Scientist: What is the target, and where is the site?

Colleague: It is a DUF2158 domain-containing protein from Pseudomonadota, possibly just one domain of it. The modelled site spans strands and adjoining loops.

Scientist: The target sequence is: MEFKPGDVVRLKSGGPAMTVESVGDHYMTGETGVTCVWFEKVGNKSNNKRERFSPVVLEHFKPGIGAISVRR

The starting antibody Fv, numbered sequentially along each chain, is: VH: QVQLQQSGPRLVRPSQTLSLTCAISGDSVSSSSMVWSWIRQSPSRGLEWLGRTMYKGRWYNDYAVSVKSRITVNPDTSRNQFTLQLNSVTPEDTALYYCARYHGIWLSYDIWGQGTLVTVSS VL: QSALTQPASVSGSPGQSITISCTGTSSNIGSSDYVSWYQQHPDKAPKVLLYEVDFQASGVSSRFSGSKSGNTASLTISGLQAEDQADYHCSSDAGKNTEVFGGGTKLTVL

Here is the predicted structure of the unmutated complex.
Amino acid sequence: MEFKPGDVVRLKSGGPAMTVESVGDHYMTGETGVTCVWFEKVGNKSNNKRERFSPVVLEHFKPGIGAISVRR
Amino acid sequence: QVQLQQSGPRLVRPSQTLSLTCAISGDSVSSSSMVWSWIRQSPSRGLEWLGRTMYKGRWYNDYAVSVKSRITVNPDTSRNQFTLQLNSVTPEDTALYYCARYHGIWLSYDIWGQGTLVTVSS
Amino acid sequence: QSALTQPASVSGSPGQSITISCTGTSSNIGSSDYVSWYQQHPDKAPKVLLYEVDFQASGVSSRFSGSKSGNTASLTISGLQAEDQADYHCSSDAGKNTEVFGGGTKLTVL
């Protein structure tokens, strides 16, 4: 399993950073779904967004300056 | 861009077999992430799920208990379609019939055919 | 009759919130989070609004929200608009690899 709750991800095509809320397989189709949450600002409003994605469209994402690494 | 196009007769006599076809464009009937269903609608019963077909290494079919003895849903990979056969129809089978795709990631019927109103009458 | 019970009709005024209930049993809504809601305008096929109880489908406004408690799922529409006038249907996985729908609710916007 490539993703887990708490991971920060984004679409491979770009877009906002998202946080993985949960990962689960649909019992009938066996398809893995990755539930992500994020904020989207539209004008002066912030909207909570929540969506289920296929793992193949997501990648791990480290927001901010890439020169700062907290790797252990 | 996925579309479901329905075809089939609109009048069927009692005791005959109702046959409908759902042609798929923009997707494959053998896509392992999708489930292909027939759902009908009538004023007295609302929406009623009838049955489905799904490819996951092999073909799986499931049917509603109310029609299980009379229904068959068949995929056809060469024509990229799936069909409904409902045997021994009665006037209570008069309904608007839909084919629909159940999306394995979004866990819902996200694409529907245009609907076919089938009347069962002598 | 439908396996899931919905009120036959509900009404509200523009700007108000309304809730549509969908009541089943422990063998469907009570044991499954595979609950969806569909909107249907006259002479149109249903269009998915919510899946897995409370996720908005792609392009669906956050004015549409969902919840589930026990054997009852609920659709709430906030900030009612004239375009929300339609039929609304719930669905649930029903065990034994089957699915069930509600009888539908006609929403009238005054």
């Amino acid at each position: 399993m490539e993703f887990k709750p708490g991971d920060v991800v984004r679409l491979k095509s770009g877009g906002p950073a998202m946080t993985v809320e949960s990962v689960g397989d649909h019992y009938m189709t066996g398809e893995t779904g990755v539930t992500c949450v994020w904020f989207e600002k539209v004008g002066n409003k912030s909207n909570n967004k929540r969506e289920r994605f296929s793992p193949v469209v997501l990648e791990h994402f480290k927001p901010g300056i890439g020169a700062i690494s907290v790797r252990r | 861009q996925v579309q479901l196009q329905q075809s089939g007769p609109r009048l069927v006599r009692p005791s005959q077999t109702l046959s409908l076809t759902c042609a798929i464009s923009g997707d494959s009937v053998s896509s392992s992430s999708m489930v292909w269903s027939w759902i009908r609608q009538s004023p007295s019963r609302g929406l009623e799920w009838l049955g489905r077909t799904m490819y996951k290494g092999r073909w799986y079919n499931d049917y509603a208990v109310s029609v299980k003895s009379r229904i068959t849903v068949n995929p056809d990979t060469s024509r990229n379609q799936f069909t409904l056969q409902l045997n021994s129809v009665t006037p209570e089978d008069t309904a608007l019939y839909y084919c629909a795709r159940y999306h394995g990631i979004w866990l819902s019927y996200d694409i529907w055919g245009q609907g076919t109103l089938v009347t069962v009458s002598s | 009759q439908s396996a899931l019970t919905q009120p036959a009709s509900v009404s509200g005024s523009p700007g108000q919130s309304i809730t549509i209930s969908c009541t089943g049993t422990s063998s469907n809504i009570g044991s499954s989070d595979y609950v969806s809601w569909y909107q249907q305008h006259p002479d149109k096929a249903p269009k998915v609004l919510l899946y897995e109880v409370d996720f908005q489908a792609s392009g669906v406004s956050s004015r549409f929200s969902g919840s589930k408690s026990g054997n009852t799922a609920s659709l709430t529409i906030s900030g009612l608009q004239a375009e929300d006038q339609a039929d609304y249907h719930c669905s649930s996985d029903a065990g034994k690899n089957t699915e069930v729908f509600g009888g539908g609710t006609k929403l009238t916007v005054l």

Colleague: Every structure and outcome here is a computed prediction, with no measurement behind it.

Scientist: Call the best design so far the parent sequence. Is predicted binding lower or higher after VH K56S + VL Y34W?

Colleague: Lower. The variant removes a charge from CDR-H2 and enlarges a ring in CDR-L1. Neither it nor the start is placed reliably on the target, so contacts cannot explain the drop.

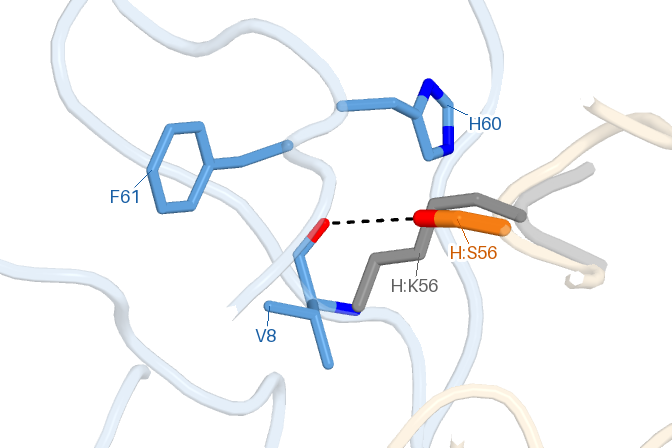
VH K56S with target Val8, His60 and Phe61, the old binder overlaid on the new pose (old side chain gray, new orange, target blue). These views use one predicted model apiece and draw its polar contacts as dashes; the description keeps to bonds found in a majority of the models.

Scientist: Would VH R52H + VL Y51F tighten or loosen the modelled grip?

Colleague: Tighten it, and both carry forward. A credible pose appears, with VH His52 in CDR-H2 against target Met28 and framework VL Phe51 against target Arg52. Rings plausibly suit those long side chains, but neither replacement can take the credit alone.

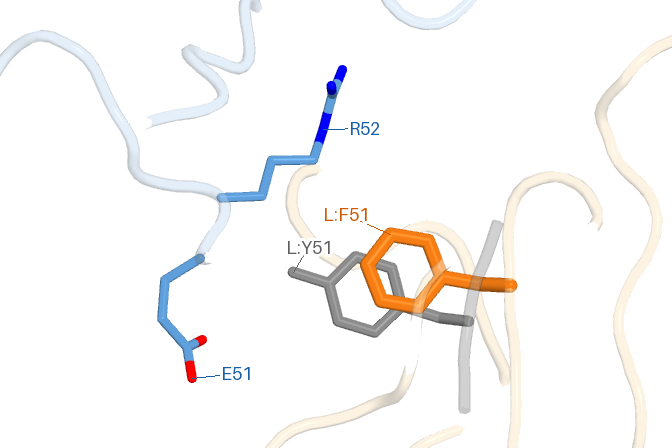
VL Y51F with target Glu51 and Arg52.

Scientist: How does VH S33R fare against the parent sequence?

Colleague: It fares better in the prediction and is kept. VH Ser33 in CDR-H1 simply rests against target Glu31. Arginine preserves that contact, adds a salt bridge to the same glutamate and hydrogen-bonds to target Ser54, which probably explains the gain.

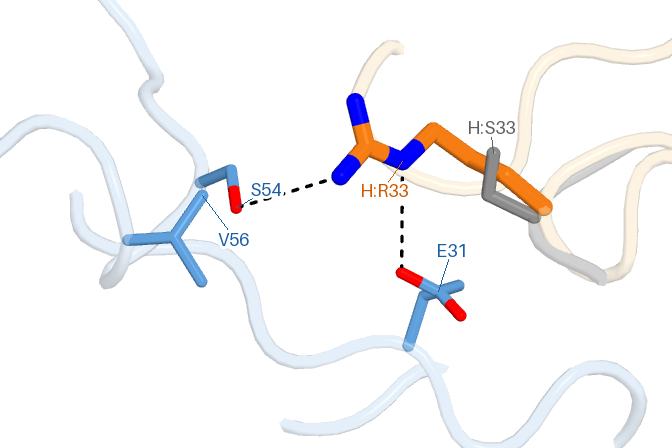
VH S33R with target Glu31, Ser54 and Val56.

Scientist: Is VH R33G + VL D93E likely to harm binding?

Colleague: No, it is predicted to help, and this becomes the parent sequence. VH Gly33 only grazes target Thr29 and Glu31, giving up the arginine's bonds, and VH Lys56 loses its bonds to those two residues. In CDR-L3, VL Glu93 still touches target Tyr27 but lacks the aspartate's hydrogen bond. VH Ser32 does gain a hydrogen bond to target Glu31, yet the contacts hardly account for the improvement.

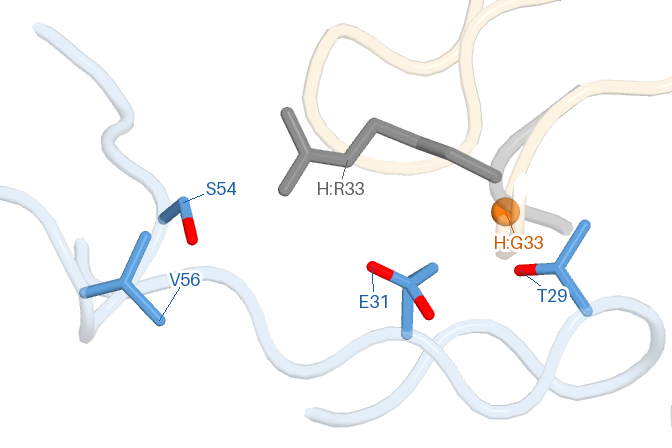
VH R33G with target Thr29, Glu31 and Ser54.

Scientist: Is computed binding lower or higher after VH S32Q + VL F51N?

Colleague: Higher, so both stay. VH Gln32 keeps the hydrogen bond to target Glu31, while VL Asn51 trades ring packing for a hydrogen bond to target Arg52. VH Ile105 gains contact with target Gly33 but loses its backbone bond to target Arg52. Amides may suit these charged partners, though their separate effects are unknown.

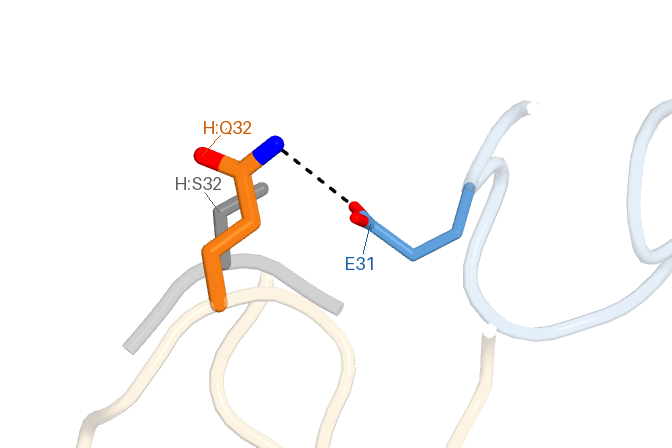
VH S32Q with target Glu31.

Scientist: Would VH I105F tighten or loosen the grip?

Colleague: Loosen it greatly, by prediction. VH Ile105 in CDR-H3 lies across target Glu31, Gly33, Arg52, Phe53 and Ser54. Phenylalanine loses the glutamate contact, and VH Lys56 and VH Trp106 lose hydrogen bonds to the target backbone. The ring may shift the fit in a way that new bonds elsewhere cannot offset.

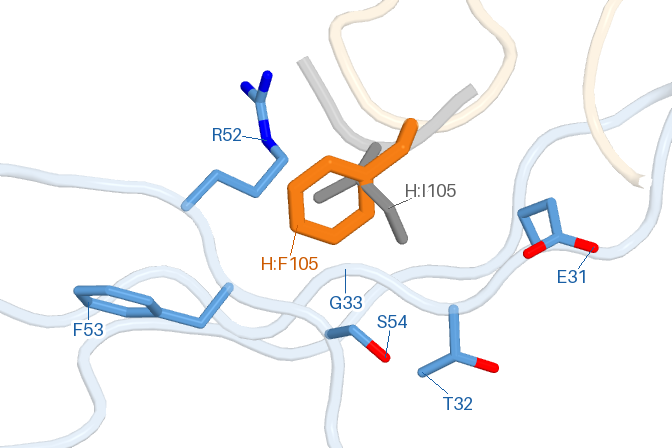
VH I105F with target Glu31, Gly33, Arg52, Phe53 and Ser54.

Scientist: How does VH H52M + VL E52D compare with the parent sequence?

Colleague: It is predicted to fare far worse. VH Met52 still meets target Met28, and VL Asp52 in CDR-L2 retains the salt bridge to target Arg52. However, VH Lys56 and VH Trp106 again lose their bonds to the target backbone. Perhaps accommodating the shorter acid or the flexible methionine disturbs the surrounding fit.

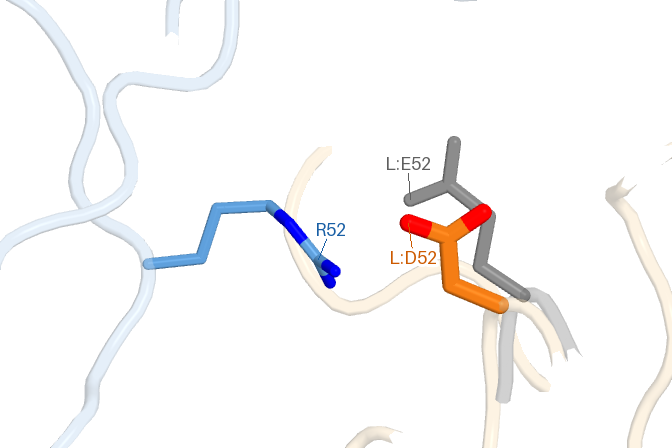
VL E52D with target Arg52.

Scientist: Is VH Q32S + VH G33S likely to be harmful?

Colleague: Yes, the expected harm is large. VH Ser33 contacts target Glu31 more fully than glycine does, but VH Ser32 lacks the glutamine's hydrogen bond to it. VH Lys56 also switches its bond from the backbone of target Met28 to that of Thr29, suggesting an altered seating.

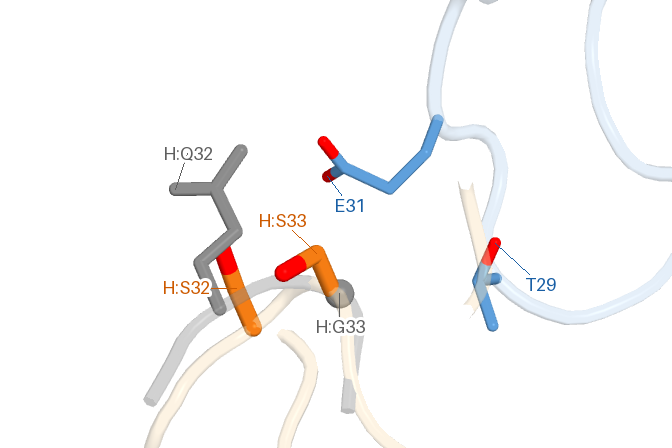
VH Q32S + VH G33S with target Thr29 and Glu31.

Scientist: Is predicted binding lower or higher after VH Q32S + VH M54L?

Colleague: Lower. Here VH Ser32 keeps the bond to target Glu31, and VH Leu54 in CDR-H2 touches target Met28 and Thr29 as methionine does. Only the contact between VH Ile105 and target Gly33 disappears, so the cause is unclear. The milder drop hints that VH G33S contributes to the previous variant's loss.

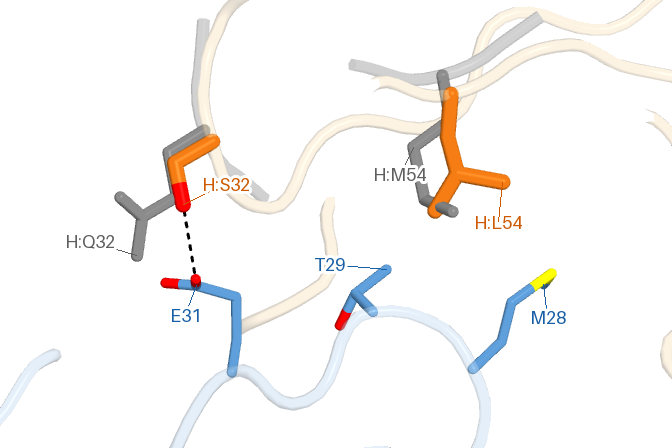
VH Q32S + VH M54L with target Met28, Thr29 and Glu31.

Scientist: Would VH Y102S + VL F55D tighten or loosen the modelled hold?

Colleague: Loosen it sharply, leaving no dependable pose. In the parent sequence, VH Tyr102 in CDR-H3 leans on target His26, and VL Phe55 in CDR-L2 covers target Thr35, Arg50, Glu51 and Arg52. Small polar groups probably cannot replace that aromatic surface.

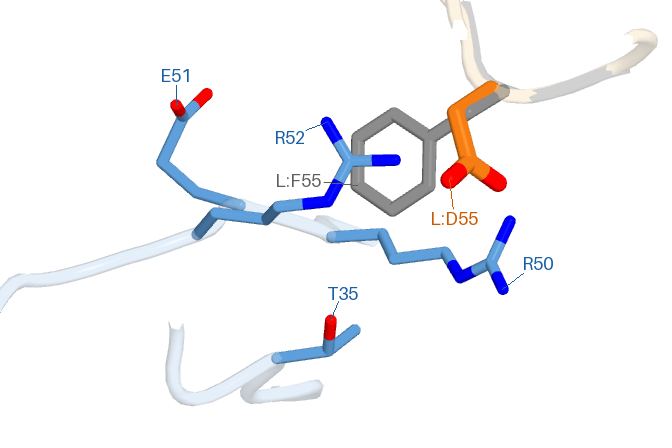
VL F55D with target Thr35, Arg50, Glu51 and Arg52, the variant overlaid on the earlier design's pose.

Scientist: How does VH M54Y + VH Y102L fare?

Colleague: Far worse in the prediction, with its placement uncertain. Tyrosine may crowd target Met28 and Thr29 where methionine fits, or leucine may match target His26 less well than a ring does.

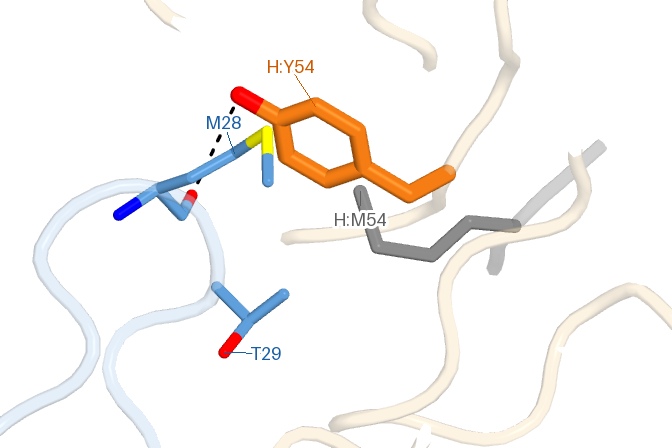
VH M54Y with target Met28 and Thr29.

Scientist: Is VH G104Q + VL F55I likely to hurt binding?

Colleague: Yes, it is predicted to hurt badly, and no trustworthy pose remains. VH Gly104 in CDR-H3 skims target His26, Thr29 and Glu31, perhaps leaving no room for glutamine. Isoleucine keeps VL position 55 hydrophobic but removes its flat face. Either could be responsible.

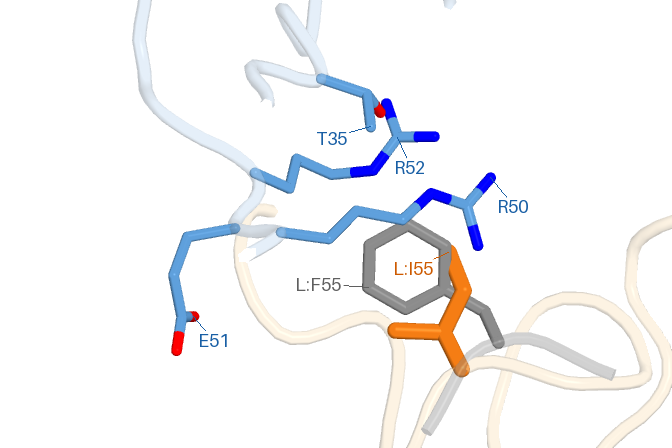
VL F55I with target Thr35, Arg50, Glu51 and Arg52.

Scientist: Is computed binding lower or higher with VL E52D + VL F55Y?

Colleague: Much lower, although both replacements are conservative. The shorter acid may reach target Arg52 awkwardly, or the added hydroxyl may fit poorly against the strands. Without a reliable pose, both ideas are conjecture.

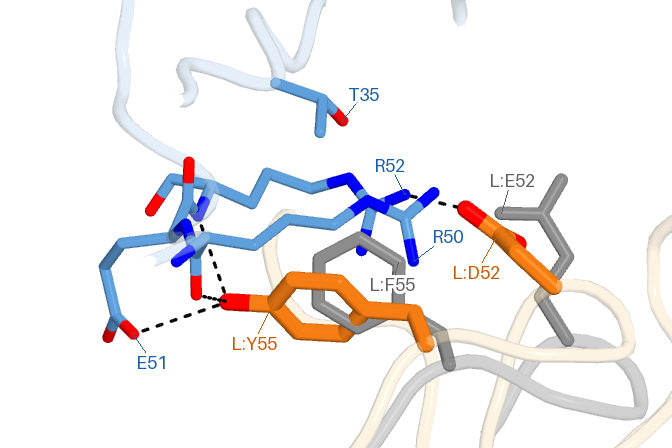
VL E52D + VL F55Y with target Thr35, Arg50, Glu51 and Arg52.

Scientist: Would VH G104N + VL N51S tighten or loosen the grip?

Colleague: The predicted grip loosens greatly, and the pose is unresolved. Asparagine adds bulk where VH Gly104 approaches the target, while serine may be too short to reproduce the bond from VL Asn51 to target Arg52.

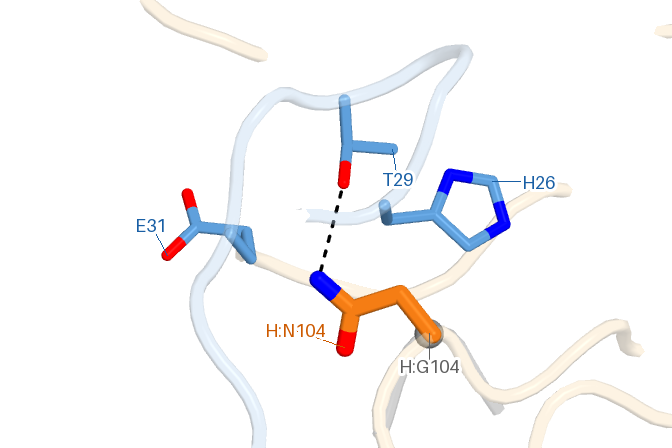
VH G104N with target His26, Thr29 and Glu31.

Scientist: How does VH L107R fare against the parent sequence?

Colleague: About equally, by prediction, so leucine stays in this CDR-H3 position. Arginine retains its packing against target His26 and Arg52 and adds hydrogen bonds to the backbone of target Gly24 and Glu31. It also brings positive charge near target Arg52, which may cancel the benefit.

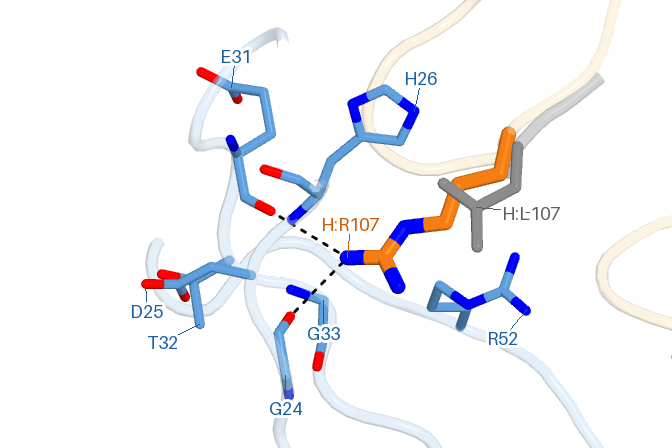
VH L107R with target Gly24, His26, Glu31 and Arg52.

Scientist: Is VH G33D + VH Y102F likely to be harmful?

Colleague: Yes, predicted binding falls steeply, with no convincing pose. Aspartate may repel target Glu31, and phenylalanine removes the hydroxyl from the ring beside target His26. The pair leaves their effects entangled.

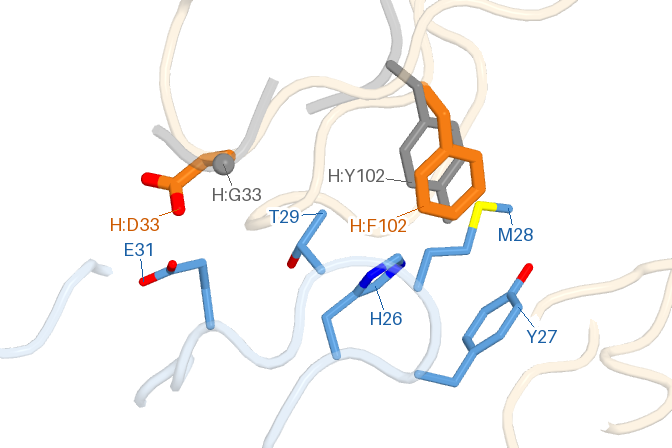
VH G33D + VH Y102F with target His26, Thr29 and Glu31.

Scientist: Which design ranks best overall?

Colleague: The one carrying VH S32Q + VH S33G + VH R52H + VL Y51N + VL D93E. It ranks far above the start and has a confidently predicted interface.

Its sequence is: VH: QVQLQQSGPRLVRPSQTLSLTCAISGDSVSSQGMVWSWIRQSPSRGLEWLGHTMYKGRWYNDYAVSVKSRITVNPDTSRNQFTLQLNSVTPEDTALYYCARYHGIWLSYDIWGQGTLVTVSS VL: QSALTQPASVSGSPGQSITISCTGTSSNIGSSDYVSWYQQHPDKAPKVLLNEVDFQASGVSSRFSGSKSGNTASLTISGLQAEDQADYHCSSEAGKNTEVFGGGTKLTVL

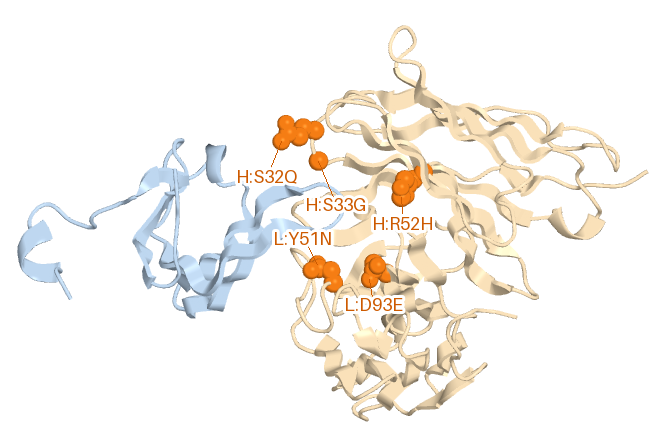
The final complex, target pale blue and binder pale orange, with side chains that differ from the start as orange spheres.

Scientist: What does this target want from a binder?

Colleague: The predictions favor surrounding target Arg52 with an acid at VL Glu52, an amide at VL Asn51, a ring at VL Phe55 and aliphatic packing from VH Ile105 and VH Leu107, where arginine is also tolerated. VH Trp106 bonds to the target backbone there.

Around target Met28, they favor packing from VH Val35, VH His52, VH Met54 and VL Asn97, with VH Lys56 bonding to its backbone. The rings of VH Tyr102 and VL Tyr34 meet target His26, VL Glu93 lies against target Tyr27, and VH Gln32 donates a hydrogen bond to target Glu31.

They disfavor phenylalanine at VH position 105. On the less certain evidence of paired replacements, they also favor keeping VH Gly33 and VH Gly104, and argue against shortening VL Glu52 or altering the rings of VH Tyr102 and VL Phe55.